Student: The nanobody covers one patch of its target, thioredoxin from a member of the Lasiosphaeriaceae: a strand, the loop that follows it, and the helix near the end of the chain. I have both starting sequences here, numbered straight through from the first residue rather than by an antibody scheme.
Target: MTVHSIPNDAAFEEAIKSNKIAIVDIGAEWCPDCRATNPIFQRQSEDEKYKGIFFAKLNVDDLKPLSTSLDVRKIPTFLLYKDGVEVARLIEPKQPKLLLDFVEAGL
Starting binder: QVQLVESGGGSVQAGGSLRLSCAASGRTTSVIVVAWFRQAPGKERENVAVIITSGGSAYYAESVKGRFTISRDNAKNTVYLQMNSLKPEDTAVYYCAATPTLTDEPRLPERYDYWGQGTQVTVSS

This is the structural model for those sequences.
Amino acid sequence: MTVHSIPNDAAFEEAIKSNKIAIVDIGAEWCPDCRATNPIFQRQSEDEKYKGIFFAKLNVDDLKPLSTSLDVRKIPTFLLYKDGVEVARLIEPKQPKLLLDFVEAGL
Amino acid sequence: QVQLVESGGGSVQAGGSLRLSCAASGRTTSVIVVAWFRQAPGKERENVAVIITSGGSAYYAESVKGRFTISRDNAKNTVYLQMNSLKPEDTAVYYCAATPTLTDEPRLPERYDYWGQGTQVTVSS
Repeated sequence: MTVHSIPNDAAFEEAIKSNKIAIVDIGAEWCPDCRATNPIFQRQSEDEKYKGIFFAKLNVDDLKPLSTSLDVRKIPTFLLYKDGVEVARLIEPKQPKLLLDFVEAGL
Repeated sequence: QVQLVESGGGSVQAGGSLRLSCAASGRTTSVIVVAWFRQAPGKERENVAVIITSGGSAYYAESVKGRFTISRDNAKNTVYLQMNSLKPEDTAVYYCAATPTLTDEPRLPERYDYWGQGTQVTVSS
């Protein structure tokens, strides 16, 4: 459907606990690699194939303690949650195919 | 907690075929990237093949490209390595490895968190 913005810790907890499958894009507006992945992630969120996945994003500059507690050291990092538990992550993909494959693996 | 168990190793004459299996158990939802590595006596462990999803990207070492095929059966939580046209230089212990973390360098052994015990493949002339 769309990529939902996560403005605070409570919204993050709701996103991962209220959805069977969630993928969270952790990035920043100043990040060139994030600008490269944003349109790909958005297109995937609108694809009927992935309607069971909740797509979200958060900005590390707004949520530094949360991103630190999640051990996110490089951006963009994509976290895959199933039933409220992180089961996988994609770190700093340099090729679009890695993000395509990662979202597909979430199904 | 992911456990990986390899099977299907053995001895075969050059030109023959073998199919290795890697069965995953435990938290299998974290098995996103699976690879086969091999190690011959006196040599470093080297990547043979990588698979990300059953329908996703597969990568192969140049020495096995066209002869080996990696595949995945998600229903059985098992990854396969079909090895055709085997050569004596394919003789090695073959290891299955897995990780929940995807990066651009999936051929490096240090990227993998879980390892099987290994299965011996011996190819005679």
What holds the two together at the outset?

Tutor: On the target, the strand is V85 to I91, the loop E92 to Q95, and the helix side runs from K97 to A105. The binder's CDR3 lies along the strand: the backbones of P100 and L102 hydrogen-bond with R89, and L102 also with I91, while its side chain packs on L90, L98 and F102. D104 reaches the loop at K94. From CDR1, S30 hydrogen-bonds to the backbone of V87 and I32 packs on A88 and A105. From CDR2, I52 packs on D101, S57 hydrogen-bonds to it, and T53 touches A105. All of this, structures and binding effects alike, is computed; nothing here was measured in a laboratory.

Student: Take the double mutant S30T/I52R. One swap is in CDR1 beside V87, the other in CDR2 beside D101. How does it do?

Tutor: It comes out far behind in the prediction, so the starting design stays the reference. S30 had its hydrogen bond to the V87 backbone and I52 its packing on D101; the model places neither new side chain reliably. Arginine's charge could in principle suit D101, so the contacts don't explain the drop, and the pair can't be split into separate effects.

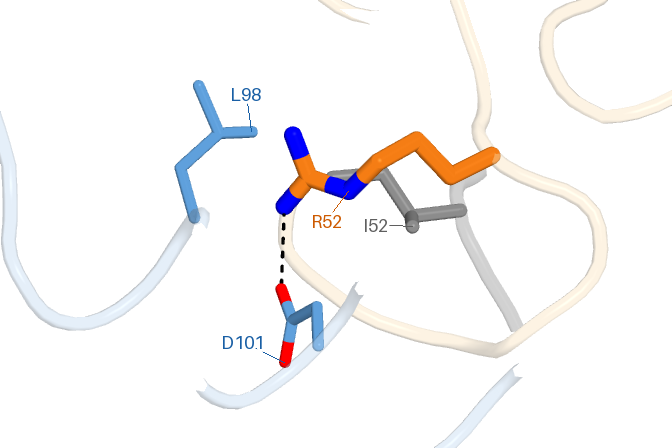
Close-up of the I52R swap, with the old side chain in gray, the new one in orange and target residues L98 and D101 in blue. Here and below, any dashes link polar atoms that lie close in one sampled model; a bond that most other predictions lack is treated as absent in the text.

Student: What about T29S/V31I, two mild swaps in CDR1? T29 only grazes V87, and V31 has no lasting contact with the target.

Tutor: This mutant is predicted to be helpful and becomes the reference. The swapped residues gain nothing themselves: S29 still just grazes V87, and I31 still has no steady contact. The changes appear nearby, where I32 now packs on F102 and S54 hydrogen-bonds to the backbone of D101. Perhaps the swaps subtly resettle the loops, but which of them matters is unknown.

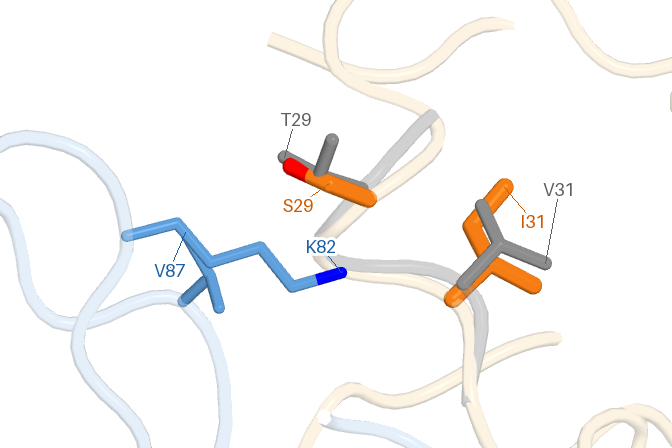
Close-up of the T29S and V31I swaps, with target residues K82 and V87.

Student: S54 in CDR2 now holds the D101 backbone and packs on E104 and A105. Suppose S54R puts a long, positive side chain there?

Tutor: Computed binding goes down, and the reference is unchanged. R54 packs on A105 and L107 instead, giving up the hydrogen bond to D101 and the contact with E104. The likely reason is size: the arginine extends past the spot that the small serine fits.

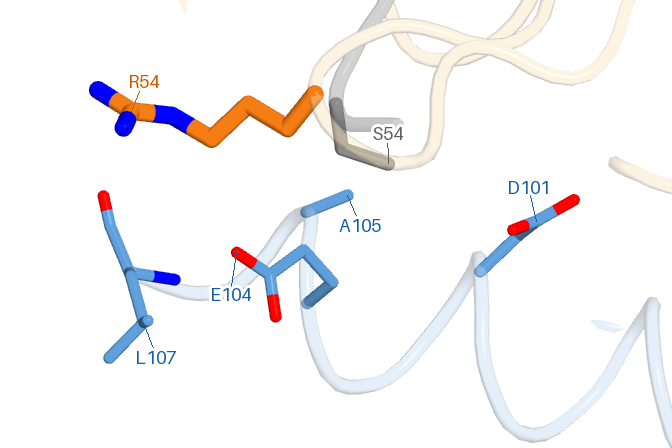
Close-up of the S54R swap, with target residues D101, E104, A105 and L107.

Student: Next door is G55, which has no side chain and just brushes E104. What does G55D do?

Tutor: It is predicted to be very harmful, so the reference holds. No dependable position emerges for D55, which means its new contacts can't be read. Charge offers a plausible reason, since an aspartate here would join a neighborhood already containing the target's acidic D101 and E104.

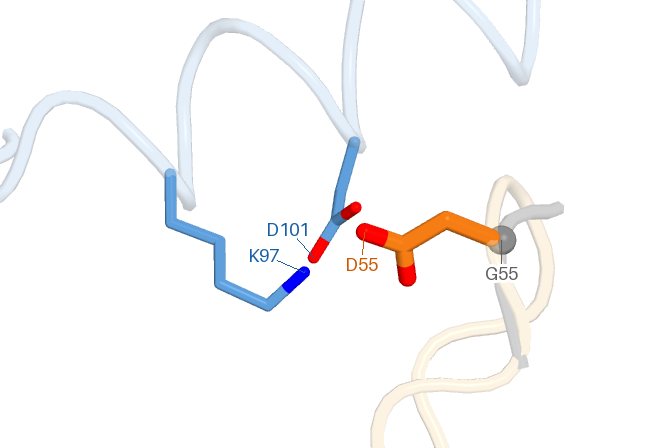
Close-up of the G55D swap, laid onto the earlier design's pose, with target residues K97 and D101.

Student: Moving to CDR3, P100 packs on A88 while its backbone bonds with R89. And P100R?

Tutor: P100R scores below the reference, which stays. R100 keeps the backbone hydrogen bond with R89 and gains a salt bridge with E86. Against that, it loses the packing on A88, sits near the like-charged R89, and S30 no longer holds the V87 backbone. The new salt bridge probably doesn't repay those losses.

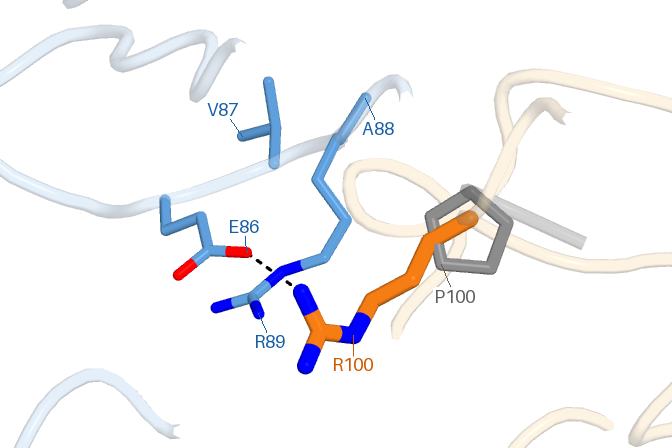
Close-up of the P100R swap, with target residues E86, V87, A88 and R89.

Student: S57 in CDR2 hydrogen-bonds to both K97 and D101 in the current reference. Could S57E use the lysine better?

Tutor: It does engage the lysine, yet it is predicted to diminish binding, and the reference remains. E57 forms a salt bridge with K97 but drops the hydrogen bond to D101. S54 also loses its bond to the D101 backbone and its packing on E104 and A105, though T53 regains A105. A negative side chain close to D101 may be what disturbs this corner.

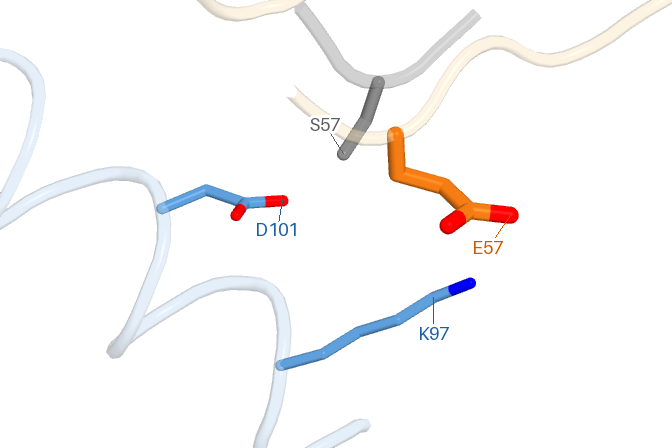
Close-up of the S57E swap, with target residues K97 and D101.

Student: Back to position 55, then, with the opposite charge: G55R?

Tutor: G55R comes out ahead in the prediction and is the new reference. Where glycine merely brushed E104, R55 packs on L100, D101 and E104 and makes a salt bridge with D101. Y59 also picks up a hydrogen bond to K97, while S57 loses its own bond to K97 and I32 its packing on F102. A positive charge facing two acids is the natural explanation, and it agrees with the result for aspartate here.

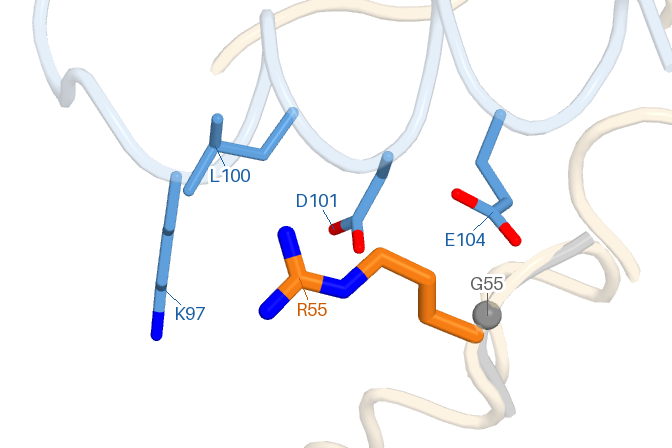
Close-up of the G55R swap, with target residues K97, L100, D101 and E104.

Student: Now R27M/D104P. R27 in CDR1 lightly touches V85, E86 and V87. D104 in CDR3 packs on P93, K94 and L98 and hydrogen-bonds to K94 and Q95.

Tutor: Computed binding goes down a long way, and the reference stands. Neither M27 nor P104 gets a trustworthy placement. Proline can't offer the charge or the side-chain hydrogen bonds of D104, which may account for much of it, but this mutant alone can't separate the two swaps.

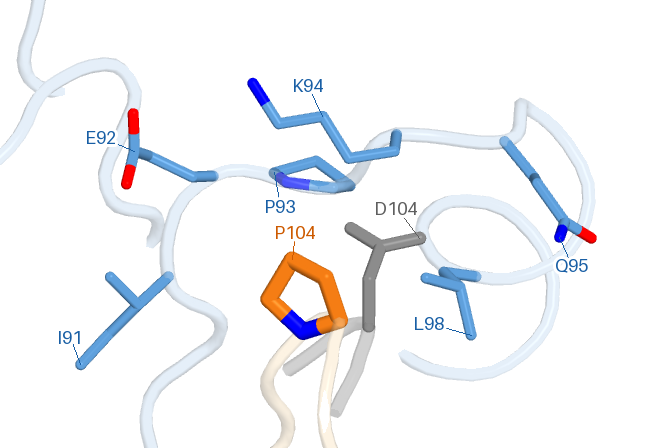
Close-up of the D104P swap, with target residues I91, E92, P93, K94, Q95 and L98.

Student: P100H/T101D changes two CDR3 neighbors along the strand. T101 packs on R89 and I91. What happens?

Tutor: The double mutant scores far below the reference, which is kept. The model is unsure where H100 and D101 of the binder go, so the contacts give no clear cause. An acid near the target's R89 might have looked attractive on charge alone, yet the prediction doesn't reward the pair.

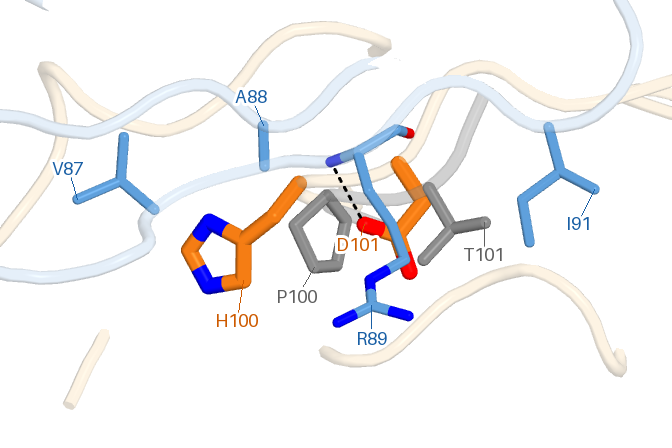
Close-up of the P100H and T101D swaps, with target residues V87, A88, R89 and I91.

Student: And S29D/I52G, which puts an acid at the edge of CDR1 and removes the side chain that packs on D101?

Tutor: That pair is predicted to be strongly harmful, leaving the reference as it was. Both new residues lack a reliable pose. Glycine has no side chain with which to replace isoleucine's packing, a reasonable suspect, though S29D could share the blame.

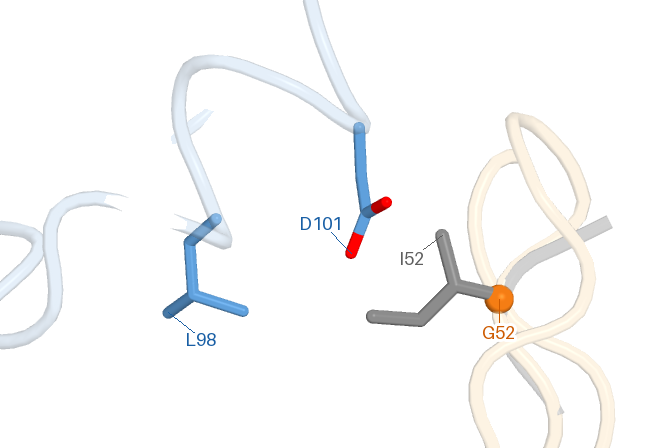
Close-up of the I52G swap, laid onto the earlier design's pose, with target residues L98 and D101.

Student: P100 again, this time with a greasy side chain and no partner swap: P100I?

Tutor: P100I falls far behind in the prediction, and the reference is retained. Isoleucine is nonpolar like proline, so lost greasiness isn't the answer. I100 has no confident placement either. Proline's unusual rigidity may matter here, which would fit the results for arginine and histidine too, but that is only an inference.

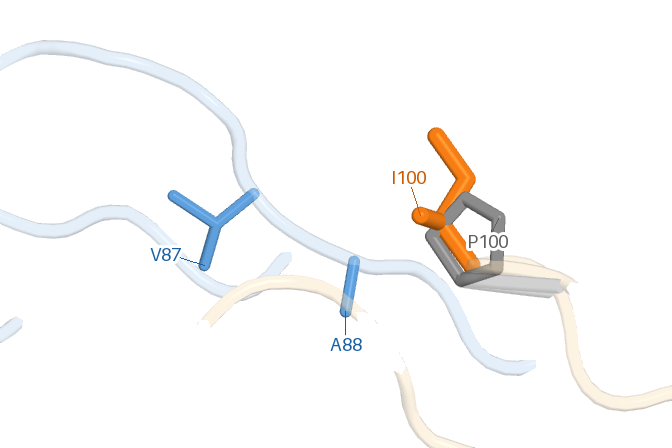
Close-up of the P100I swap, laid onto the earlier design's pose, with target residues V87 and A88.

Student: How about S30F/L102D? S30 holds the V87 backbone, and L102 packs on L90, L98 and F102.

Tutor: The mutant is predicted to diminish binding severely; the reference doesn't change. No clear position is found for either new side chain. Putting a charged aspartate among greasy target residues is a likely problem, while phenylalanine lacks the hydroxyl that S30 used. Their shares remain unknown.

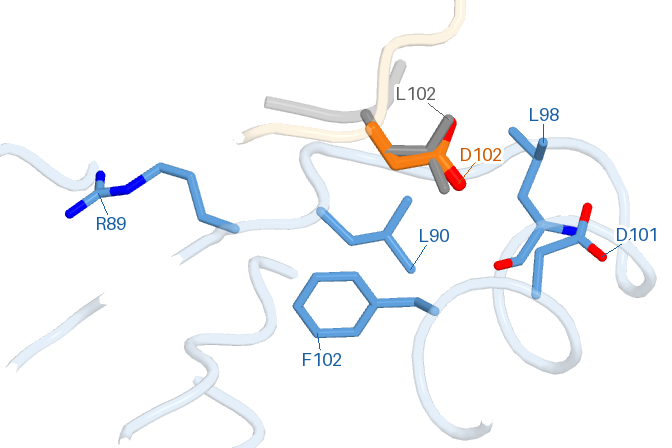
Close-up of the L102D swap, laid onto the earlier design's pose, with target residues R89, L90, L98, D101 and F102.

Student: S29L tests position 29 by itself. Does a larger, greasy side chain find something to hold?

Tutor: It finds K82, but the mutant still scores below the reference, so nothing carries forward. S29 only skimmed V87, whereas L29 packs on K82. A greasy side chain against a charged lysine is probably a poor trade for a small polar one.

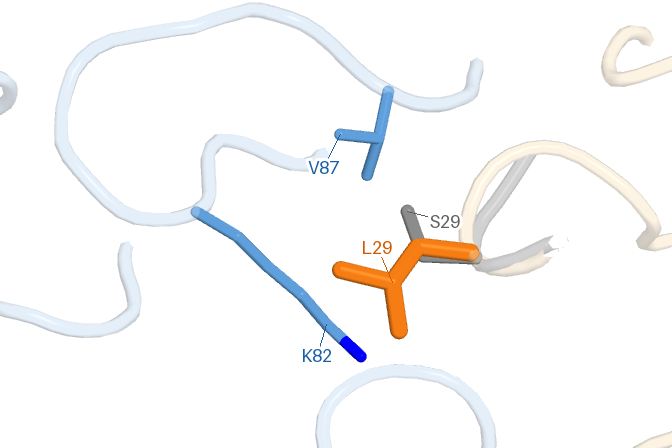
Close-up of the S29L swap, with target residues K82 and V87.

Student: I32 packs on A88 from CDR1. What if it becomes proline, I32P?

Tutor: I32P is predicted to be very harmful, and the reference stays put. P32 still packs on A88, so the direct contact survives. What disappears is elsewhere: S30's hydrogen bond to the V87 backbone and D104's to Q95. Proline's rigidity may reshape the loop.

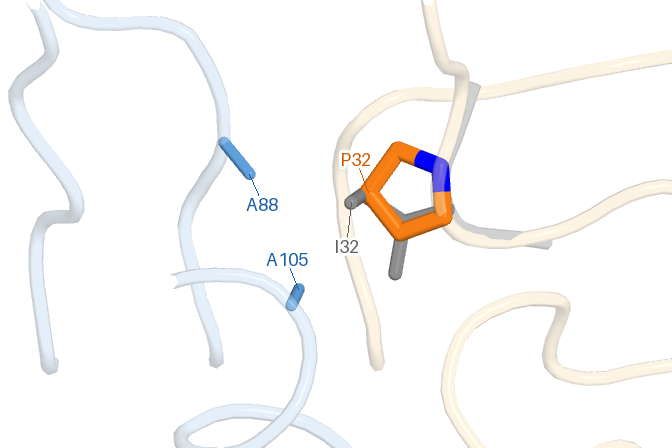
Close-up of the I32P swap, with target residues A88 and A105.

Student: Can D104P be judged without R27M alongside it?

Tutor: Yes, and computed binding again drops sharply, with the reference unchanged. The swap is therefore damaging without any help from R27M. D104 packs on P93, K94 and L98 and hydrogen-bonds to K94 and Q95; P104 has no dependable pose. Losing an acid that suits K94 is the simplest reading.

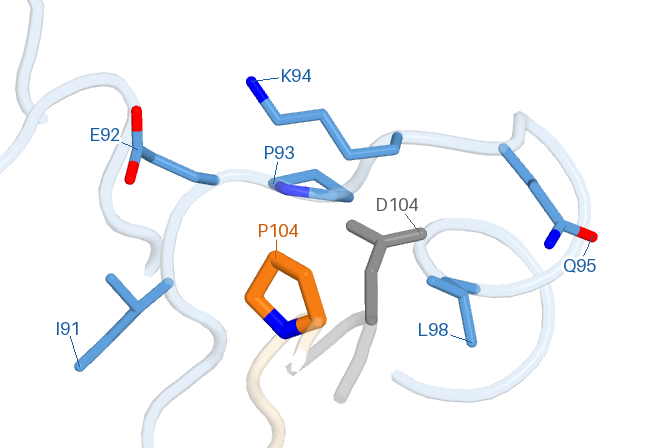
Close-up of the D104P swap on its own, with target residues I91, E92, P93, K94, Q95 and L98.

Student: P106, further along CDR3, has no steady contact with the target. What does P106F change?

Tutor: P106F is predicted to boost binding and becomes the reference. The visible gain is small, as F106 only grazes L98. A large aromatic ring near a greasy leucine is sensible, but so light a touch doesn't fully explain the improvement.

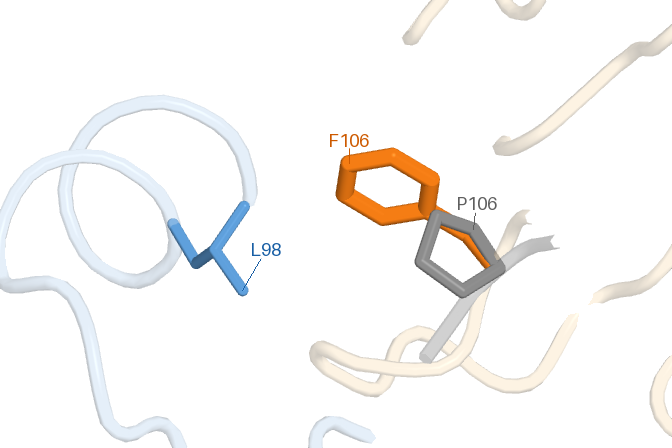
Close-up of the P106F swap, with target residue L98.

Student: And I32M/I52H? I32 now packs on A88 and F102, and I52 on D101.

Tutor: It lands far behind in the prediction, so the reference is kept. Oddly, the contacts look respectable: M32 packs on A88, F102 and A105, and H52 hydrogen-bonds to D101. S30 does trade its hydrogen bond to V87 for packing, but that seems too little to explain so large a drop, and the swaps aren't separated.

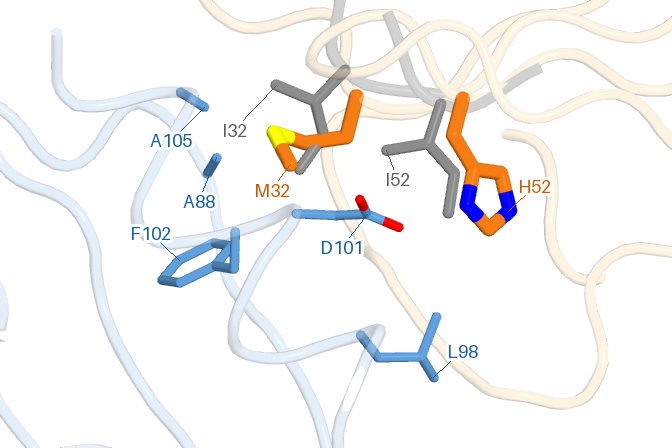
Close-up of the I32M and I52H swaps, with target residues A88, L98, D101, F102 and A105.

Student: So which design stands at the end?

Tutor: The reference carrying T29S, V31I, G55R and P106F is the overall best, predicted to be far better than the start.
Final binder: QVQLVESGGGSVQAGGSLRLSCAASGRTSSIIVVAWFRQAPGKERENVAVIITSRGSAYYAESVKGRFTISRDNAKNTVYLQMNSLKPEDTAVYYCAATPTLTDEFRLPERYDYWGQGTQVTVSS

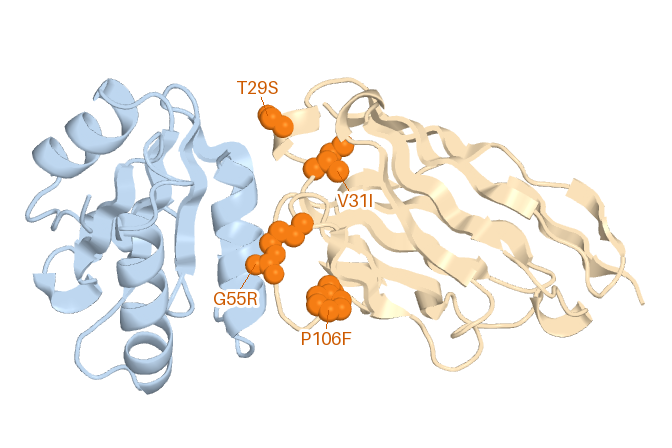
The whole final complex, with the target in pale blue, the binder in pale orange and the side chains that differ from the start as orange spheres.

Student: What does this target want from a binder, then?

Tutor: The predictions favor matching each part of the patch. Facing the helix, position 55 wants a positive side chain for D101 and E104, and an acid there should be avoided. Its neighbors 54 and 57 do best as small serines that hydrogen-bond around D101; a bulky arginine at 54 or an acid at 57 costs more than its new contacts return.

Along the strand, keep P100, since arginine and isoleucine each fail alone and histidine fails in company. L102 fills the greasy area around L90 and L98, and T101 packs on R89 and I91, but both were changed only alongside other residues, so their importance is likely rather than isolated. At the loop, keep D104 for K94 and Q95, and avoid proline.

In CDR1, I32 should not become proline, and position 29 favors a small serine over leucine. S30's bond to V87 looks worth keeping, though it too was changed only in pairs. So was I52: arginine, glycine and histidine all appeared in losing pairs, which makes isoleucine the cautious choice. An aromatic at 106 is favored, for reasons the contacts only partly show.